Student: The target is a PDZ domain-containing protein from Symbiodiniaceae.

Target sequence: MFCHCCASDDKENQLDLAPELKTTPKAFGTLADEVQEDDSRFIVVLKGGTGSFGLSVDRSNSVCVIVRDVTGGAAAIWNESNPTKQIKPFDQILEVNGEPCSGEDISSKLEDRDVKDIRLTVKRPEERTLVLHKPGRLGIDVNYRKTSAKPWIASVGSGLVAEWNKAKPEMAVAANDRIVSVNGHSGATDILLEKLRSSDDTMVLTVMHYDT

Starting binder: SSLILSAVIERGYTDLTDEQEKYLKELDEDLSEEQIQEIISEVEQVDKGASLKEMMKMVRSVADRLVISKRID

Structure prediction before any mutation:
Amino acid sequence: MFCHCCASDDKENQLDLAPELKTTPKAFGTLADEVQEDDSRFIVVLKGGTGSFGLSVDRSNSVCVIVRDVTGGAAAIWNESNPTKQIKPFDQILEVNGEPCSGEDISSKLEDRDVKDIRLTVKRPEERTLVLHKPGRLGIDVNYRKTSAKPWIASVGSGLVAEWNKAKPEMAVAANDRIVSVNGHSGATDILLEKLRSSDDTMVLTVMHYDT
Amino acid sequence: SSLILSAVIERGYTDLTDEQEKYLKELDEDLSEEQIQEIISEVEQVDKGASLKEMMKMVRSVADRLVISKRID
Repeated sequence: MFCHCCASDDKENQLDLAPELKTTPKAFGTLADEVQEDDSRFIVVLKGGTGSFGLSVDRSNSVCVIVRDVTGGAAAIWNESNPTKQIKPFDQILEVNGEPCSGEDISSKLEDRDVKDIRLTVKRPEERTLVLHKPGRLGIDVNYRKTSAKPWIASVGSGLVAEWNKAKPEMAVAANDRIVSVNGHSGATDILLEKLRSSDDTMVLTVMHYDT
Repeated sequence: SSLILSAVIERGYTDLTDEQEKYLKELDEDLSEEQIQEIISEVEQVDKGASLKEMMKMVRSVADRLVISKRID
């Protein structure tokens, strides 16, 4: 029950009162499957009813549909009842009712008045931070729609980001990763793009990394 | 220069605010040539009786559906 995806949401805090965790030592090499990234996937059940589901999604990148916000409804009730498996902003929605997620399908289901439960397979992204030192070009293409929560990396060409990926493959960034902050700024997309183009000697990028 | 702004002006809308002009120029800088032509095509098809406000609402609606790409060097 460990996830690197939300560094600010440290594992210890979710277990202070009555921790359920039995064995999560990172020293267990054989745990390669169980402790690190396997703990990032979980099931969320949004109960149907007369209320709303209370889940806002960012579908602007159809390859990687993510949670924008939990605004109330069934999602908020889920989070209150499931403090160790809360659905959070930037979580990836992998499946809807057992089928691979598509942006159109999840929108249809969240707006549907059939009052049936929605079962989501959700994966916590990994937060990764790059420290890049100029001179040199960053060498990335960035995509967004005006309604996107955060811009995403479209591709990594030659440049500082590619060099980072070669030097630190465990912290590499890739297509579909969302850029969430640049040099401490975590604001709207236009501010992030402005900071990405700045002349600062050191560029610190934080992304949410998705296995797509 | 802005191809989208020019298209709007050629439709007879000449009383744009500075904010509206800035917005249209930013679209030209942010969008691909194909996306710009898609917006221009929509501008050219708007009813001749439409107000500037209706024209701008249509432009914003089309632009909001488009993916914007930027190279960061």

Tutor: All the structures and binding effects we discuss are computed, not measured.

Student: What does V67M do to the binder?

Tutor: It is predicted to weaken binding. V67, in the loop before the binder's strand, rests against target N143, R145 and W152. With methionine, no reliable bound arrangement emerges. That patch may suit a compact, branched side chain better than a long, flexible one.

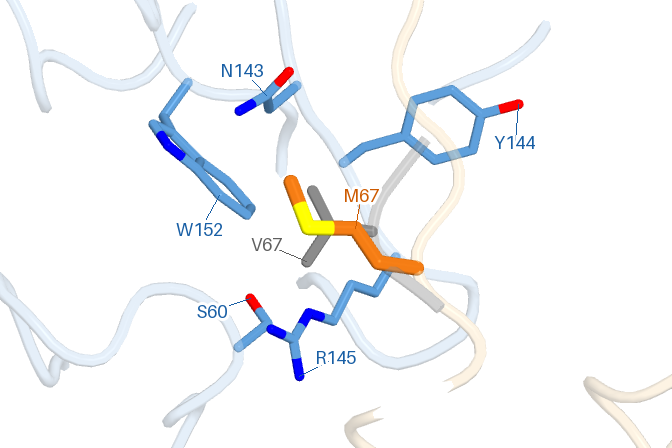
V67M near target N143, R145 and W152, with the old side chain gray, the new one orange and target residues blue. The close-ups each come from a single predicted structure, whose polar contacts are dashed; the discussion ignores those that don't recur across predictions.

Student: And K70Q, in the strand?

Tutor: Predicted affinity is about the same. Glutamine keeps the backbone hydrogen bond to target V142 and adds hydrogen bonds to target Y144 and R197. The binder also shifts, reaching target E111 and R113 while its R71 loses packing against target D141. New contacts need not add up to a net gain.

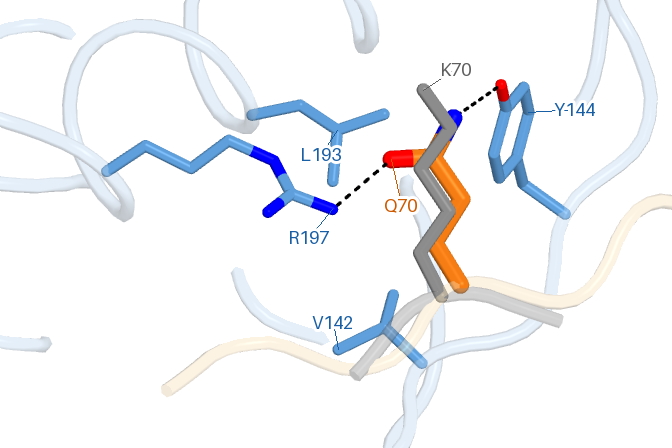
K70Q with target V142, Y144 and R197.

Student: What about L27M, in the second helix?

Tutor: Computed binding hardly moves. Leucine and methionine both just graze target K146, so this swap of hydrophobic side chains changes little at the interface.

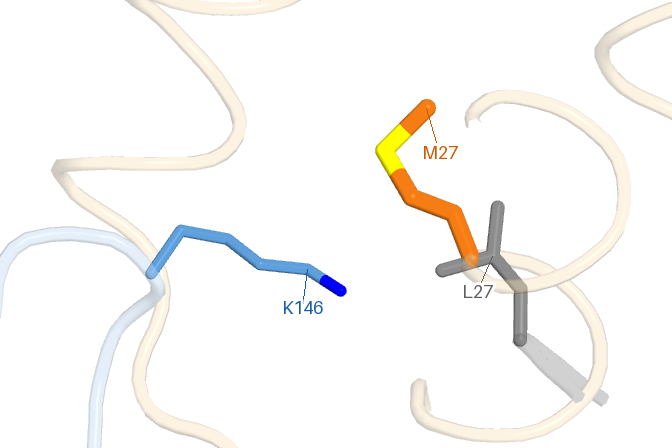
L27M beside target K146.

Student: How does D30S fare, in the same helix?

Tutor: This mutant is a poorer predicted binder and has no dependable placement on the target. D30 makes no lasting target contact in the starting design, so the contacts don't explain the loss.

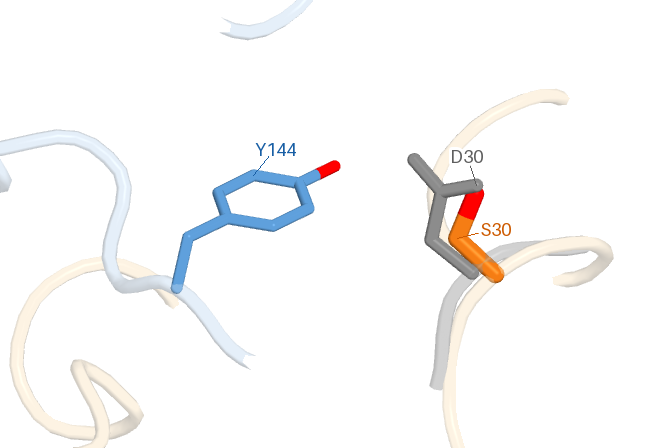
D30S overlaid on the earlier design's pose, near target Y144.

Student: What happens with R71T, in the strand?

Tutor: Predicted binding is essentially unchanged. Threonine replaces the salt bridge to target D141 with a hydrogen bond, and the backbone still bonds to target R197. A small polar side chain seems sufficient here.

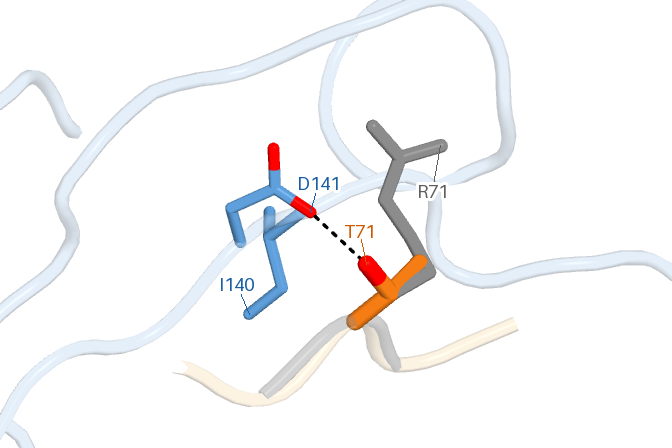
R71T with target I140 and D141.

Student: And Y23F/D64N together?

Tutor: Computed binding goes down, and the complex becomes uncertain. Binder Y23, in the second helix, has no persistent target contact, while D64, in the fourth, only brushes target R145 and K146. The mutant loses both a hydroxyl and a negative charge, and this comparison cannot separate their effects.

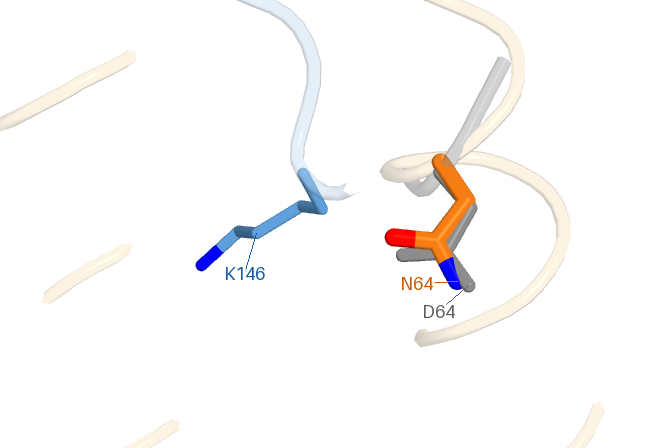
D64N overlaid on the earlier design's pose, near target K146.

Student: What does V67I/I68V do?

Tutor: It is expected to be a stronger binder, and becomes the running best. I67 keeps valine's contacts with target N143, R145 and W152 and also reaches S60. V68, at the start of the strand, preserves the packing and backbone hydrogen bond with target Y144.

The binder shifts too. Its D15 forms a salt bridge with target R113, E19 bonds to the backbone of target F53, and Q20 meets target E111, while R71 and I72 give up some packing. The gain may come from this repositioning, and neither substitution can be credited alone.

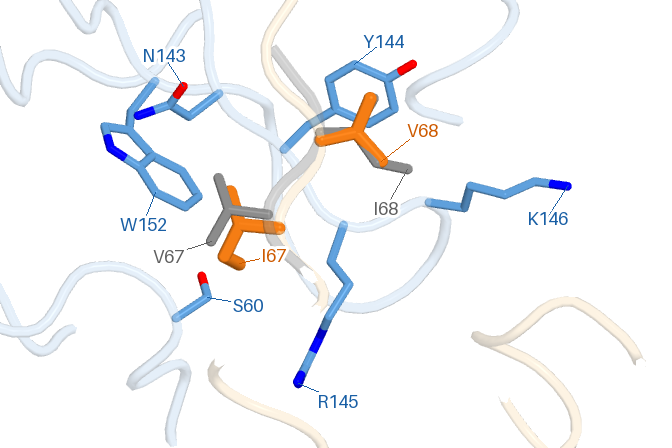
V67I/I68V with target S60, N143, Y144, R145 and W152.

Student: What about D64N by itself, on that design?

Tutor: Predicted affinity is much lower. In the running best, D64 forms a salt bridge with target R59. Asparagine is similar in size but neutral, and the mutant finds no convincing pose, which suggests that the charge matters.

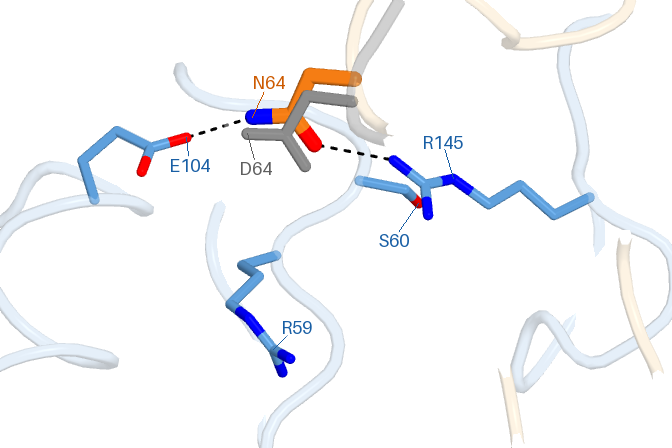
D64N with target R59, S60, E104 and R145.

Student: And D30N?

Tutor: Computed binding falls sharply, leaving no trustworthy pose. In the running best, D30 forms a salt bridge with target R145 and hydrogen bonds to the loop at K146 and T147. A carboxylate probably suits this basic loop and its backbone NH groups better than an amide does. Serine also fared poorly, though before these contacts appeared, so they may be only part of the reason.

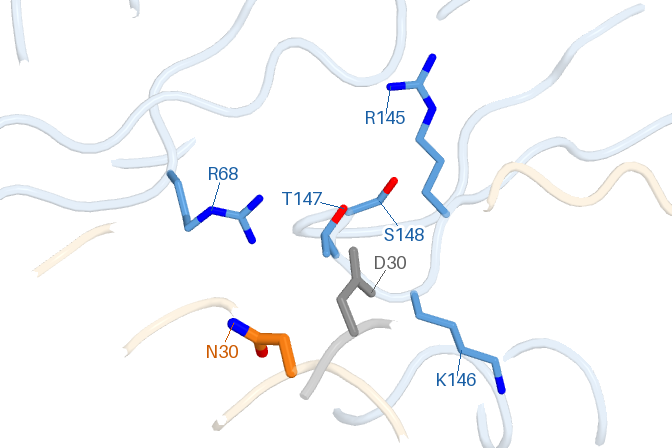
D30N with target R145, K146, T147 and S148.

Student: How about its neighbor, with E29V?

Tutor: The mutant is a far poorer predicted binder, with no well-defined docking. E29 only skims target T147, so lost contacts explain little. Valine is less comfortable in helices and might disturb the stretch carrying binder D30.

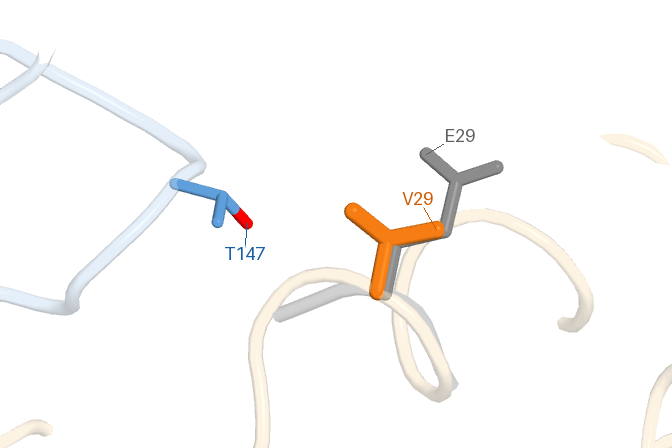
E29V overlaid on the earlier design's pose, near target T147.

Student: What does E19K do, earlier in that helix?

Tutor: It is predicted to weaken binding greatly. E19 lies against target S52 and E111 and accepts a hydrogen bond from the backbone of F53. Lysine cannot accept that bond, which may be why the mutant has no reliable placement.

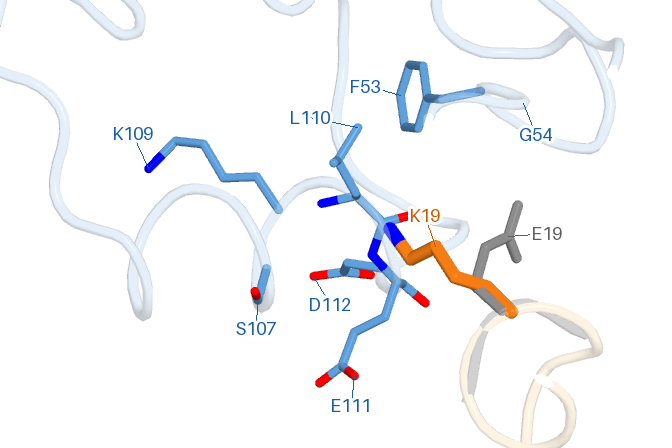
E19K overlaid on the earlier design's pose, near target F53, G54 and E111.

Student: And R60N, in the fourth helix?

Tutor: This one is expected to be a much weaker binder, and its pose is unresolved. Although close to the positive target R59, binder R60 forms salt bridges with target E104 and E111 and leans on S107. Asparagine probably lacks both the reach and the charge for this acidic helix.

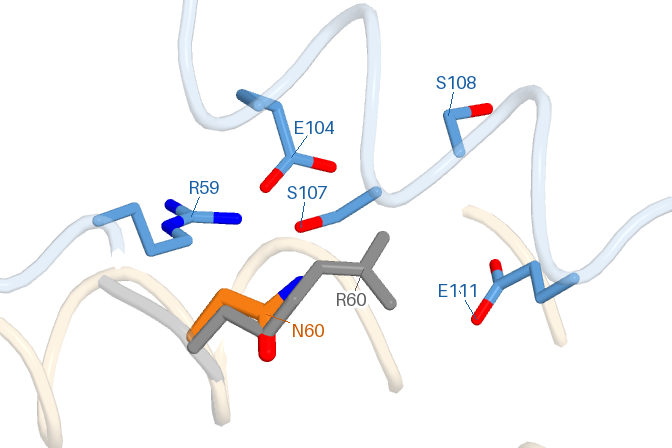
R60N overlaid on the earlier design's pose, near target R59, E104, S107 and E111.

Student: What happens with K70E?

Tutor: Computed binding goes up, making this the running best. Lysine places a positive charge near target R197. Glutamate turns that likely repulsion into a salt bridge, adds a hydrogen bond to target Y144, and keeps the backbone pairing with V142. Neutral glutamine also bonded to Y144 and R197 in the starting design without a clear gain, so the negative charge probably makes the difference.

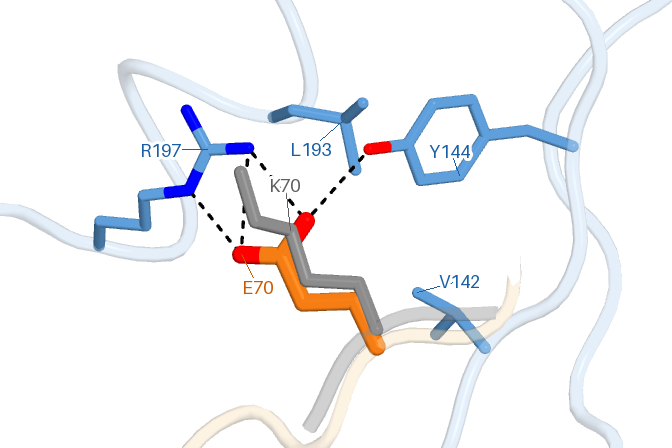
K70E with target V142, Y144 and R197.

Student: How does L16A/D64N compare?

Tutor: Predicted affinity is far lower. Binder L16, in a loop, makes a backbone hydrogen bond to target R113, whereas alanine holds no lasting contact. N64 loses the salt bridge to target R59 and only grazes R59, S60 and R145. D64N alone was very costly earlier and could account for this, so the effect of L16A remains unknown.

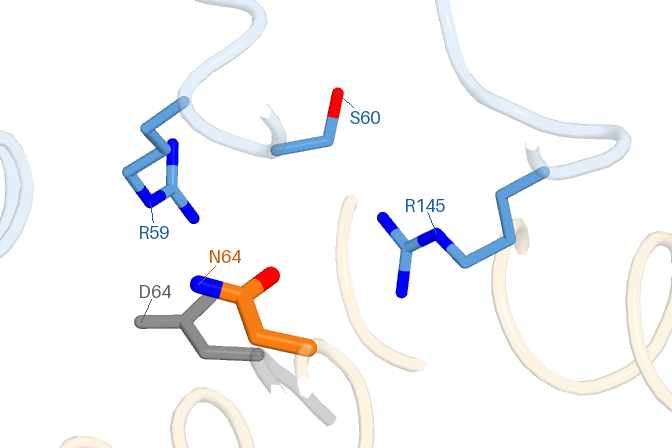
D64N with target R59, S60 and R145.

Student: And L66Y, at the end of the fourth helix?

Tutor: It is a better predicted binder and takes over as the running best. Leucine only brushes target R145, and tyrosine has no stable target contact, so direct contacts don't explain the gain. Elsewhere, binder E19 meets target S56 and E26 meets target S148, though K22 approaches the like-charged target R68. Tyrosine may act indirectly, by adjusting how the binder's helices sit.

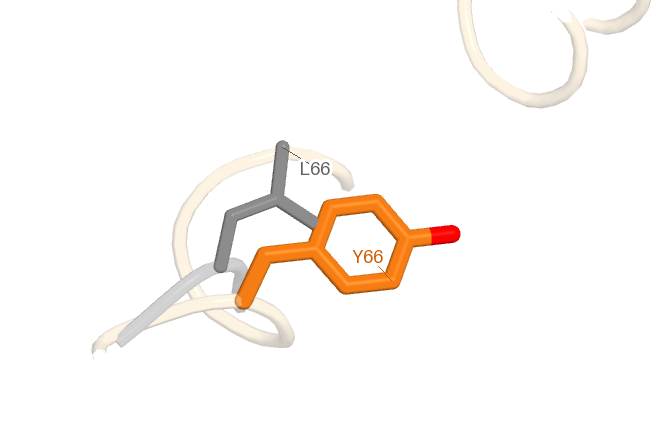
L66Y, with no target residue close enough to be drawn.

Student: What does E70K do on this design?

Tutor: Computed binding drops steeply. The backbone bond to target V142 survives, but the salt bridge to R197 and the hydrogen bond to Y144 vanish. Binder E26 also loses its salt bridge with target R68, and new contacts from binder R71 and I72 to target R197 do not compensate. This reversal supports the case for an acid at position 70.

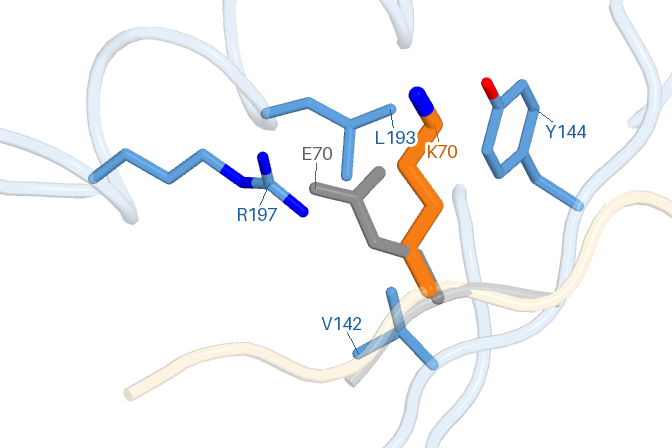
E70K with target V142, Y144 and R197.

Student: Which design is best overall?

Tutor: The one carrying L66Y/V67I/I68V/K70E. Its predicted affinity is far higher than the starting binder's, and its interface is modelled with confidence.

Final binder: SSLILSAVIERGYTDLTDEQEKYLKELDEDLSEEQIQEIISEVEQVDKGASLKEMMKMVRSVADRYIVSERID

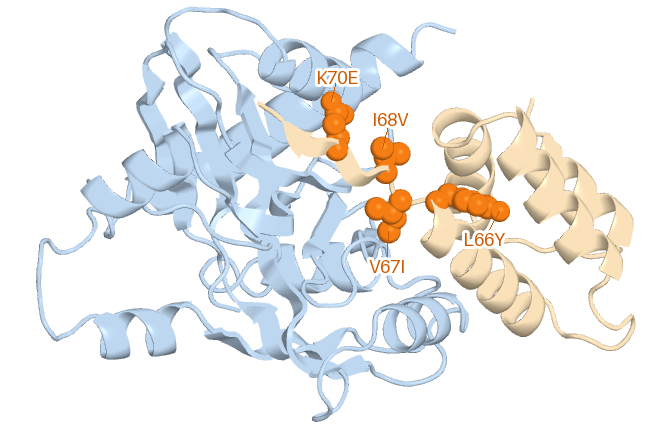
The final complex, with the target pale blue, the binder pale orange and the side chains changed from the start as orange spheres.

Student: So what does this target want from a binder?

Tutor: The predictions favor a strand that pairs with the target's backbone through binder positions 68, 70 and 72. I72 lies among the hydrophobic target residues L138, I140, V142 and L196, although it was never varied. Branched hydrophobic side chains suit 67 and 68, with isoleucine and valine favored as a pair. Position 70 prefers glutamate opposite target R197, while 71 tolerates threonine.

From the helices, the predictions favor aspartate at binder 30 for the target's R145 to S148 loop, aspartate at 64 for target R59 and R145, and arginine at 60 for target E104 and E111. They also favor keeping E19 and E29 and placing tyrosine at 66, although the last two make little or no target contact.

They argue against lysine at 19 or 70, neutral replacements at 30, 60 or 64, valine at 29 and methionine at 67.